The target was a bacterial MOSC domain-containing protein.

Target sequence: MQVDRVVALHLKPESGGVAPVKALDAVAGKGFVGDKCFGRRHRQVLFISSTHLEELGFDPGQLREQVTVTLPTLQSLPVGTIVAVGDVEFEIEQDCEPCSRMAQMMGEEPEAFIARSSFKRGMLMKVRTSGTIRIGDEVKILGASA

Starting minibinder sequence: SIDALIELATRELDRIITFKHQTRRNATPSNARAVRRLMRRIQRAQRREQKRLQRLRVLRYRWRRENGYPPDYNDDDDDDDEAAAAARRRRRQ

A model of the two together, with the target as the first chain:
Amino acid sequence: MQVDRVVALHLKPESGGVAPVKALDAVAGKGFVGDKCFGRRHRQVLFISSTHLEELGFDPGQLREQVTVTLPTLQSLPVGTIVAVGDVEFEIEQDCEPCSRMAQMMGEEPEAFIARSSFKRGMLMKVRTSGTIRIGDEVKILGASA
Amino acid sequence: SIDALIELATRELDRIITFKHQTRRNATPSNARAVRRLMRRIQRAQRREQKRLQRLRVLRYRWRRENGYPPDYNDDDDDDDEAAAAARRRRRQ
């Protein structure tokens, strides 16, 4: 049985850009330290399946996700599902909706991009527990939160 | 409104996916055939609702474009075009 793992991590600093990193420090209820999304109450982290990146023709980080995982079933998990990365737990909050601005950044026609990337664009998460995650960490589905 | 329809479709899709998960968890050897039949129906409903939500998202984009709304900077996509970032910094000042 293949084990699902983190294959890439990216940080989005306030100064701009998307920087590949080897590790991220998660803080419960806040997000990743140094990331521009840190301190949001919801939608703190974006996960994308590497399967969907490959299907869409993008490299890890290109859709501005922080966490790229081998988990092909990511987009099939219910809201409230707890996903563990190493010792850090994340809760699925919602499907990431593709937008016309991202289409423009990718050089694609917006209607076509929205249509083809819907339900393959990632899952927005909140951080449940603090800790450090690293490239190569095991990804596990722990079940639903109430 | 289109936003209201998207909200309703999103909630319906979430309910379908939750029911799919619960159905899979309740599978036993004694009910396996019934669960497989139910799962096929759930998956068809899921695909139908996903297509509906996809179409609504495209329709909302068209409506916004036709009514002169500027390109949407989705915080979830968090674009980092340098010009857009600079404009956001100036507005915050």
């Amino acid at each position: 049985m293949q084990v699902d793992r983190v294959v890439a991590l990216h940080l989005k600093p306030e100064s701009g850009g998307v920087a590949p990193v080897k590790a991220l420090d998660a803080v419960a209820g806040k997000g990743f330290v140094g990331d521009k999304c840190f301190g949001r109450r919801h939608r703190q982290v974006l996960f994308i399946s590497s399967t969907h990146l490959e299907e869409l023709g993008f490299d890890p980080g290109q859709l501005r996700e922080q966490v790229t995982v081998t988990l092909p079933t990511l987009q099939s998990l219910p809201v409230g599902t707890i996903v563990a990365v190493g010792d850090v737990e994340f809760e699925i909050e919602q499907d990431c909706e593709p937008c016309s601005r991202m289409a423009q950044m990718m050089g694609e026609e917006p209607e076509a991009f929205i249509a083809r990337s819907s339900f393959k664009r990632g899952m927005l998460m909140k951080v449940r527990t603090s800790g450090t995650i690293r490239i190569g960490d095991e990804v596990k589905i722990l079940g639903a939160s109430a | 409104s289109i936003d209201a329809l998207i909200e309703l479709a999103t909630r319906e899709l979430d309910r379908i996916i939750t029911f799919k998960h619960q159905t899979r968890r309740n599978a036993t050897p004694s009910n396996a055939r019934a669960v497989r039949r139910l799962m096929r129906r759930i998956q068809r409903a899921q695909r139908r609702e996903q297509k509906r939500l996809q179409r609504l998202r495209v329709l909302r984009y068209r409506w916004r474009r036709e009514n002169g709304y500027p390109p949407d900077y989705n915080d979830d996509d968090d674009d980092d075009d340098e010009a857009a970032a600079a404009a956001r910094r100036r507005r915050r000042q």

Every structure and outcome below comes from computational prediction, and none was measured in an experiment.

## Mutant 1: D76N/D79P

D76N/D79P, in the binder's acidic loop, gave stronger predicted binding than the starting design and became the incumbent. Binder D76 had formed salt bridges with target R40 and R43; the neutral asparagine gave these up but stayed against target L124. Binder D79 had only grazed the target, and proline made no lasting contact. Proline restricts the backbone and may have steadied the loop, but the contacts did not explain the gain, and neither change could be credited alone.

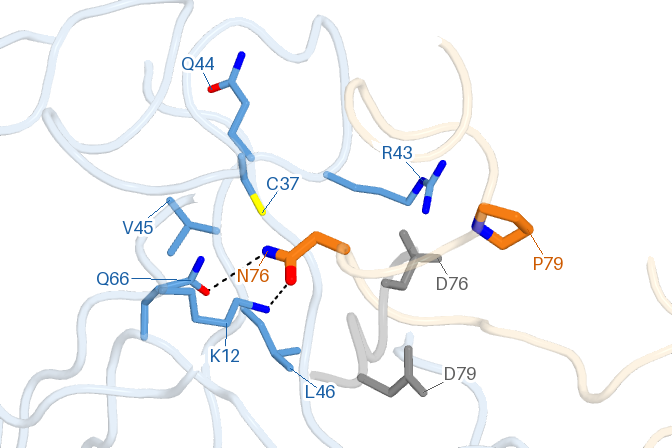
D76N/D79P near target K12, R43, L46 and Q66, with old side chains in gray, new ones in orange and target residues in blue. Each close-up shows one of several predicted models, with close polar atoms joined by dashes; some don't hold up in repeat predictions, and the text doesn't count them.

## Mutant 2: I17L

I17L, in the binder's first helix, was predicted to boost binding and was carried forward. Isoleucine had rested on target P78, whereas leucine reached both P78 and S76. Binder D14, Q46 and Q54 gained hydrogen bonds to the target, while binder H21 lost one. Leucine branches farther from the backbone and suits helices well, which may have let this helix seat more snugly.

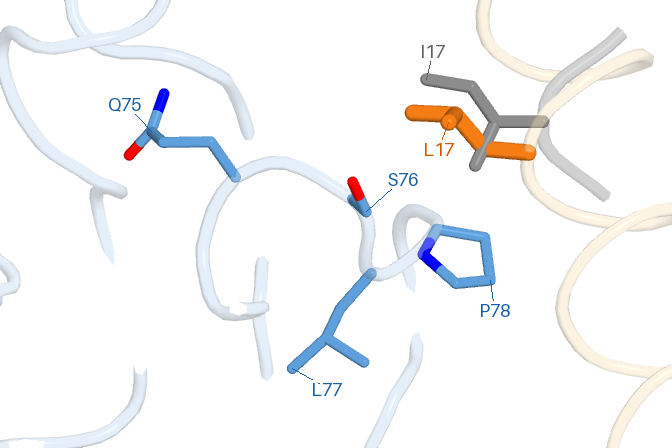
I17L beside target Q75, S76, L77 and P78.

## Mutant 3: D14Y/D77F

The D14Y/D77F mutant was a poorer predicted binder than the incumbent and was dropped. On the first helix, tyrosine still touched target V79 but lacked the aspartate's hydrogen bond to its backbone. In the loop, phenylalanine stayed against target M102 but could not keep the salt bridge with target R121. Either the lost polar contacts or the added ring bulk could have been responsible.

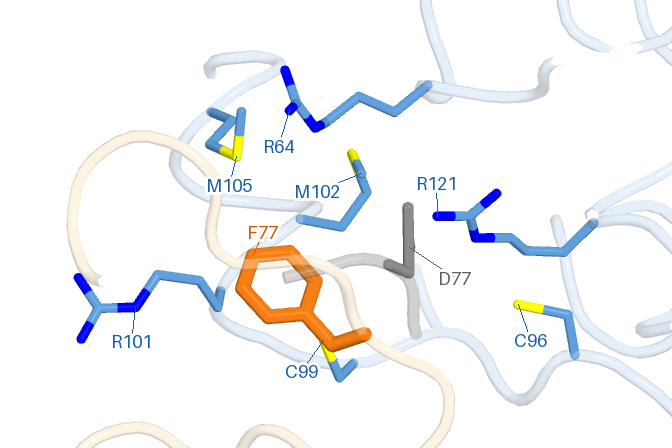
D77F among target R64, C99, M102 and R121.

## Mutant 4: R57N/D72R

Predicted binding was weaker with R57N/D72R, so the incumbent stayed. From the second helix, binder R57 had made a salt bridge with target D95, a hydrogen bond to S118 and contacts with E97 and F119. The shorter asparagine kept only E97. In the loop, R72 paired with target E97 but abandoned the aspartate's hydrogen bonds to target S100 and R101. One new charge pair apparently could not replace both sets of interactions.

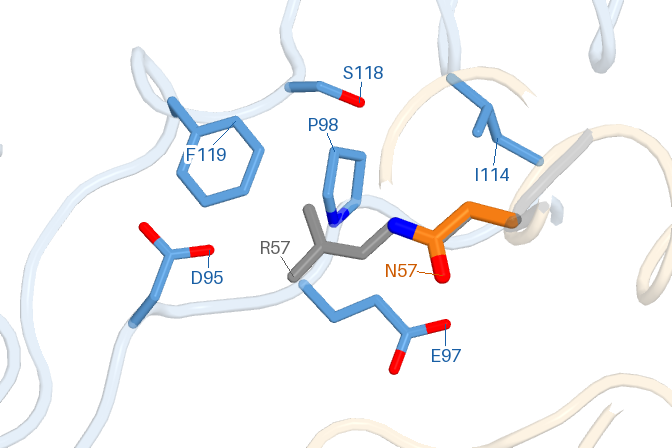
R57N facing target D95, E97, S118 and F119.

## Mutant 5: Y61H/R62H

Y61H/R62H, on the second helix, came out behind in the prediction and was not kept. Binder Y61 had covered target S100, P110, E111 and I114, but histidine reached only P110 and I114. Binder H62 touched target E111 without the arginine's salt bridge. Histidine is smaller than either residue and mostly uncharged at neutral pH, so it plausibly served less well in both roles.

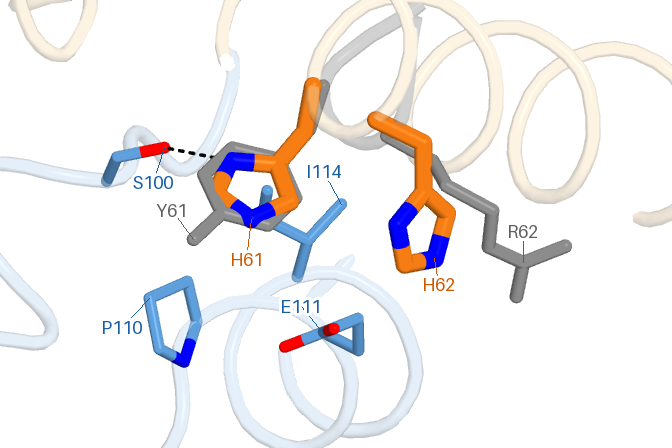
Y61H/R62H against target S100, P110, E111 and I114.

## Mutant 6: Q54D

Q54D was predicted to diminish binding sharply and was discarded. The glutamine, on the binder's second helix, had lain against target A115 and S118 and hydrogen-bonded to the A115 backbone. Aspartate made a hydrogen bond to S118 instead and lost the packing. Being shorter, charged and unable to donate to a backbone carbonyl, it probably could not do the amide's job.

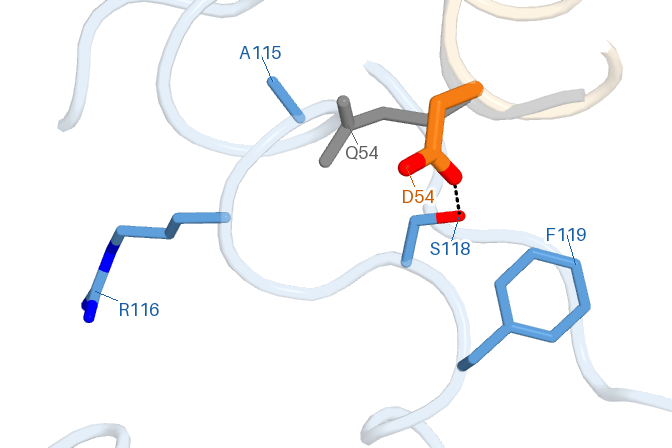
Q54D next to target A115, S118 and F119.

## Mutant 7: D75T/P79G

With the loop changes D75T/P79G, predicted binding was about the same, and the incumbent stood. Threonine lost the salt bridges from binder D75 to target R40 and R43, and glycine largely withdrew from target R101 and M105, which the proline had come to touch. Meanwhile, binder D77 found salt bridges with target K12 and R64. The loop may have compensated by exchanging charged partners.

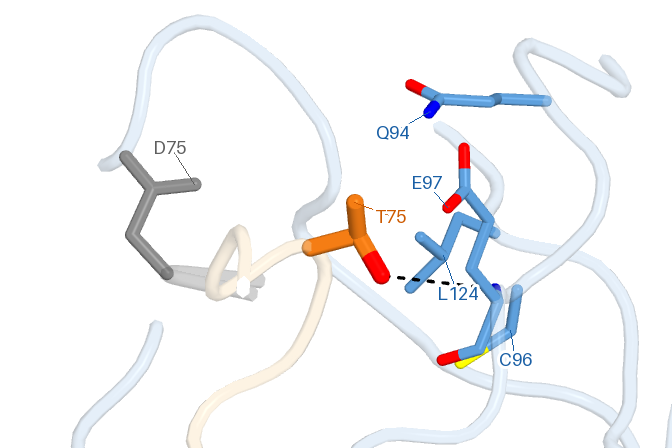
D75T near target Q94, C96, E97 and L124, with the old binder overlaid on the new pose.

## Mutant 8: L53Y

L53Y made a much poorer predicted binder and was set aside. The leucine, on the second helix, had rested on target F119. Tyrosine kept that contact and added a hydrogen bond to target E97, but binder R57 lost its salt bridge with target D95, and binder Q54 slipped off target A115. The larger side chain seemed to disturb its neighbors at a cost that outweighed its own new bond.

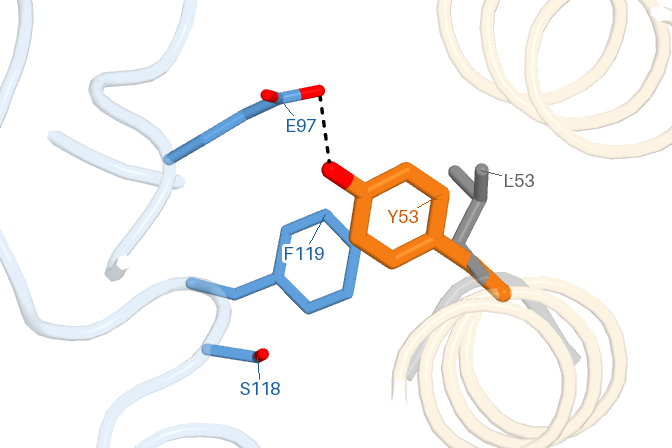
L53Y beside target E97, S118 and F119.

## Mutant 9: D14Q/N76E

D14Q/N76E left predicted binding essentially unchanged and was not adopted. On the first helix, glutamine preserved the hydrogen bond to the target V79 backbone and also reached target P78. In the loop, glutamate stayed on target L124 but lost the hydrogen bonds that binder N76 by then made to target R40 and R43. The two changes may have offset each other, or both may have mattered little.

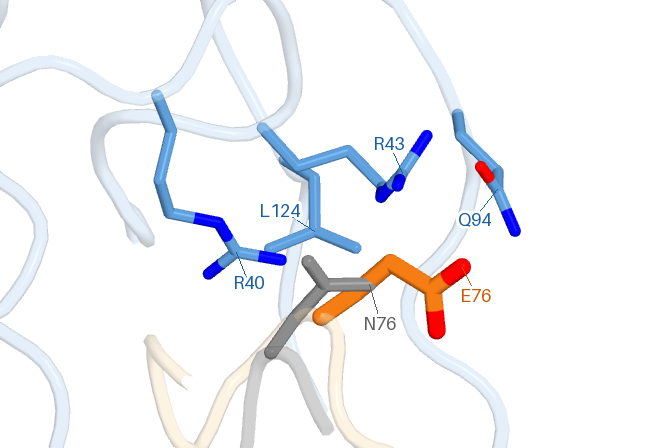
N76E near target R40, R43, Q94 and L124.

## Mutant 10: R60Y

R60Y fell far behind the incumbent in the prediction and was rejected. Binder R60, on the second helix, had formed a salt bridge with target E97, which tyrosine cannot do. The mutant could not be placed on the target with confidence, so its contacts were unknown. Loss of the charge pair was a plausible cause, though a poor fit of the ring was also possible.

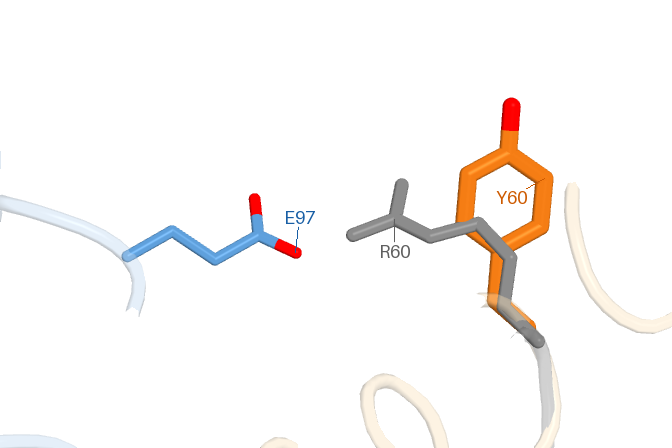
R60Y near target E97, with the mutant overlaid on the earlier design's pose.

## Mutant 11: L53K

Predicted binding weakened with L53K, and the leucine was retained. Lysine still touched target F119 and added a salt bridge with target D95, while binder D78 and D80, far off in the loop, lost hydrogen bonds. As with tyrosine, an extra polar contact brought no benefit. Both results suggested that a compact, nonpolar side chain suited the space beside F119.

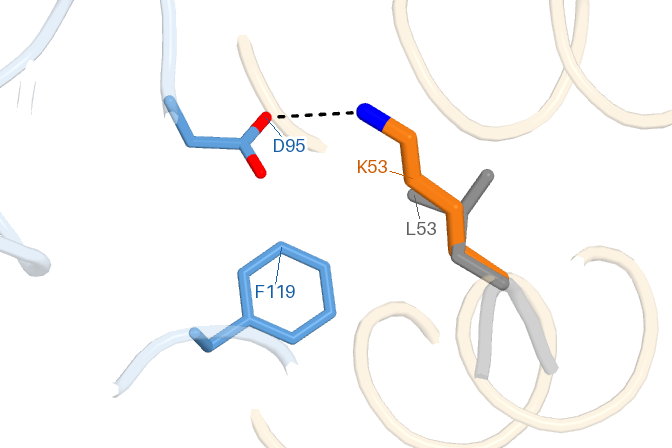
L53K with target D95 and F119.

## Mutant 12: Y73F

Y73F made no appreciable difference to predicted binding, so the incumbent remained. Both rings lay against target R101 from the binder's loop, suggesting that the hydroxyl contributed little. Nearby, binder D72 lost hydrogen bonds to target S100 and binder D75 lost its salt bridge with target R43, without evident cost.

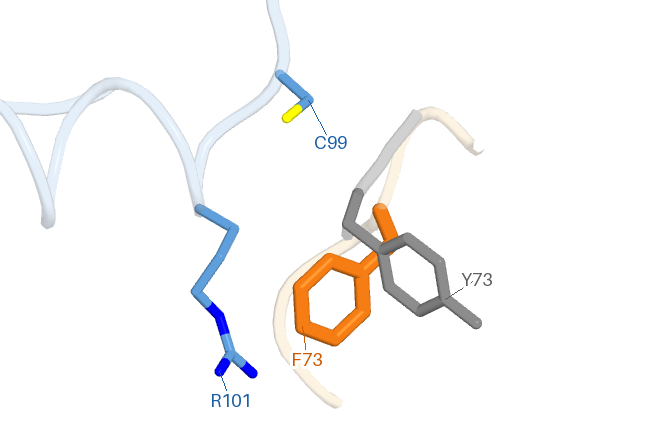
Y73F beside target C99 and R101.

## Mutant 13: D14Q/H21L

D14Q/H21L, both on the first helix, came out ahead in the prediction and became the incumbent. Glutamine again kept the bond to the target V79 backbone while reaching P78. Leucine took over the histidine's contact with target P78, and binder R25 gained a hydrogen bond to the target I141 backbone. A more nonpolar surface around the proline ring may have helped. Neither change was tested alone, so the gain belonged to the pair.

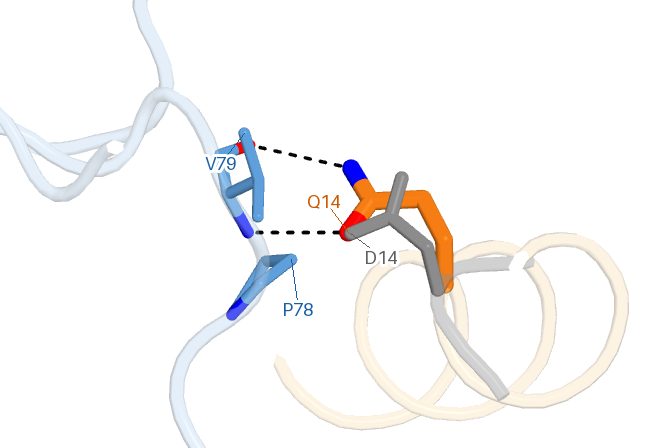
D14Q against target P78 and V79.

## Mutant 14: Y61F/Y73F

The Y61F/Y73F mutant was level with the new incumbent in the prediction and was not carried forward. Binder F61 covered target S100, P110, E111 and I114 just as tyrosine had, and binder F73 stayed on target R101. Neither hydroxyl appeared necessary. The hydrogen bond from binder R25 disappeared, along with some loop contacts, at no clear cost.

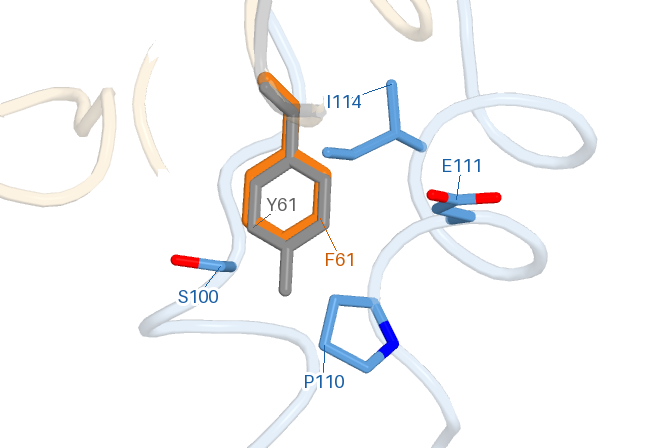
Y61F against target S100, P110, E111 and I114.

## Mutant 15: P70E/P71D

Predicted binding held steady with the loop changes P70E/P71D, which were not kept. Binder position 70 made no persistent contact as either residue. Binder D71 hydrogen-bonded to target S100, which proline had only brushed, but the pose shifted and binder D75 lost its salt bridges with target R40 and R43. Gains and losses may have roughly cancelled.

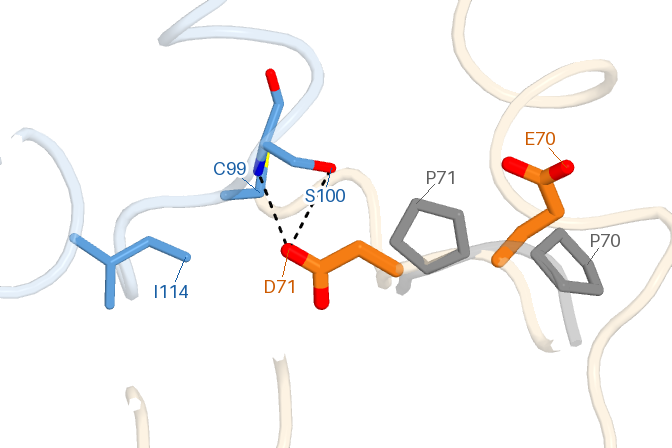
P70E/P71D near target C99, S100 and I114.

## Mutant 16: Y61F

Y61F alone was neither a better nor a poorer predicted binder, and the tyrosine stayed. Phenylalanine again lay on target S100, P110, E111 and I114, although binder V58 lost touch with I114. This single change supported the inference that the six-membered ring, rather than its hydroxyl, did the work here.

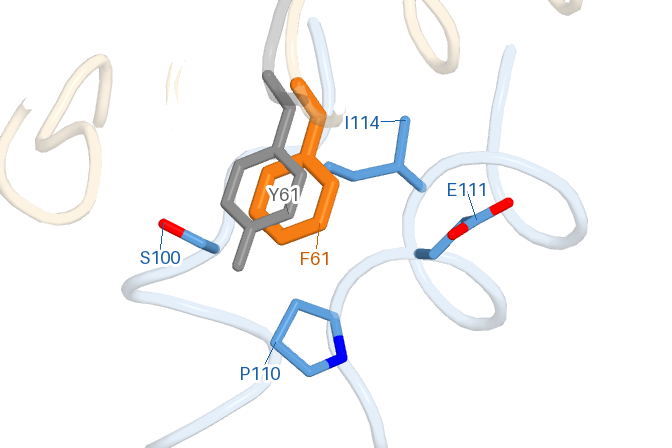
Y61F with target S100, P110, E111 and I114.

## Mutant 17: R25Q/Y61F

R25Q/Y61F tied with the incumbent in the prediction and did not replace it. Binder F61 packed as before. On the first helix, glutamine lost the arginine's hydrogen bond to the target I141 backbone and only skimmed target L142 and G143. Since Y61F alone had been neutral, that bond was probably dispensable.

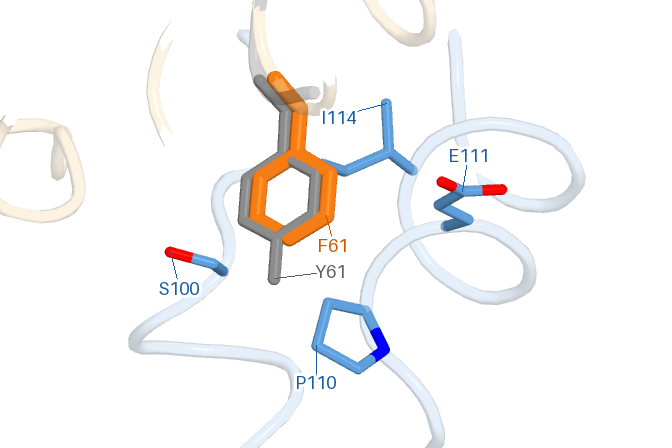
Y61F alongside target S100, P110, E111 and I114.

## Mutant 18: Y73D/N74F

Y73D/N74F had little effect on predicted binding and was not retained. In the loop, aspartate gave up the tyrosine's contact with target R101, while phenylalanine settled on target R43, replacing an asparagine that had scarcely met the target. The pose shifted, with binder D72 packing on target C99 and S100 and binder D75 losing its salt bridges. The loop seemed to have several comparable arrangements.

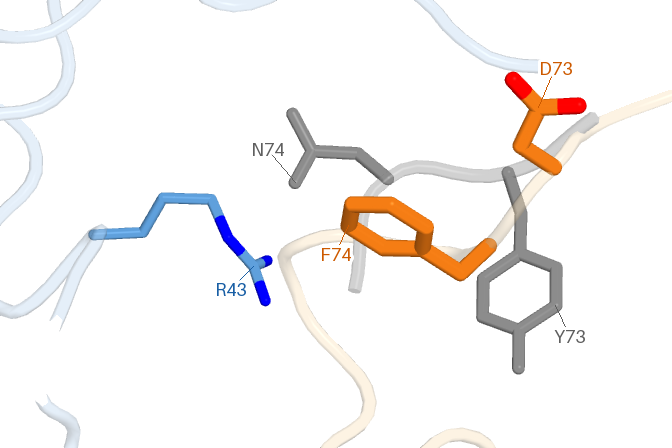
Y73D/N74F near target R43, with the old binder overlaid on the new pose.

## Mutant 19: N76I/D77V

For N76I/D77V, predicted binding was much the same, and the incumbent was kept. The two loop residues stayed against target L124 and M102, respectively, but lost the asparagine's hydrogen bonds to target K12 and the aspartate's salt bridge with target R121. That bridge thus appeared nonessential, so its loss alone was an unlikely explanation for D14Y/D77F.

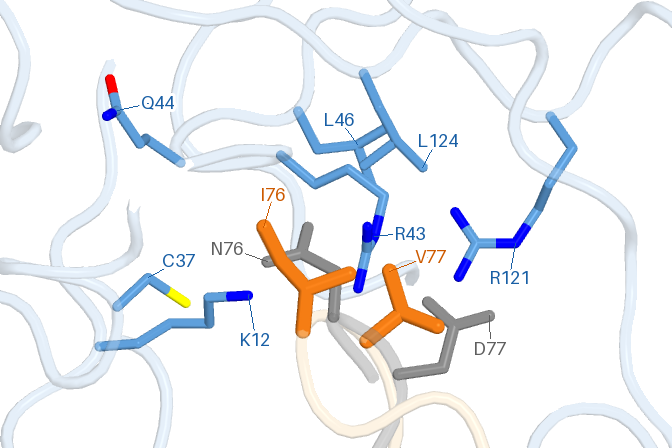
N76I/D77V among target K12, R43, R121 and L124.

## What the predictions favored

The best design was mutant 13, which carried D14Q/I17L/H21L/D76N/D79P. It was a far better predicted binder than the starting design, with a confidently modelled interface.

Final sequence: SIDALIELATRELQRILTFKLQTRRNATPSNARAVRRLMRRIQRAQRREQKRLQRLRVLRYRWRRENGYPPDYNDNDDPDDEAAAAARRRRRQ

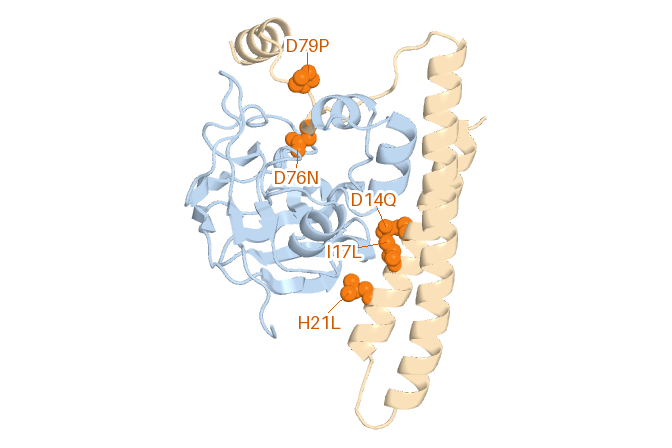
The final complex, with the target in pale blue, the binder in pale orange and side chains that differ from the start as orange spheres.

The binder's second helix was the most sensitive region. The predictions favored leucine at binder position 53 against target F119, glutamine at 54 against target A115 and S118, and arginine at 60 opposite target E97. Evidence from paired changes also pointed to arginines at 57 and 62, facing target D95 and E111. Position 61 took tyrosine or phenylalanine equally well over target P110 and I114.

On the first helix, the predictions favored nonpolar packing around target P78. Leucine at binder position 17 helped by itself, and leucine at 21 helped together with a glutamine at 14 that bonded to the target V79 backbone. The acidic loop lay along a basic patch of the target and tolerated many changes, with N76/P79 the only pair that improved the prediction.

The predictions argued against a bulky or charged residue at binder position 53, aspartate at 54 and tyrosine at 60. They also disfavored the pairs D14Y/D77F, R57N/D72R and Y61H/R62H. Overall, they favored snug packing at target P78 and F119 and long, positively charged side chains facing the target's acidic residues.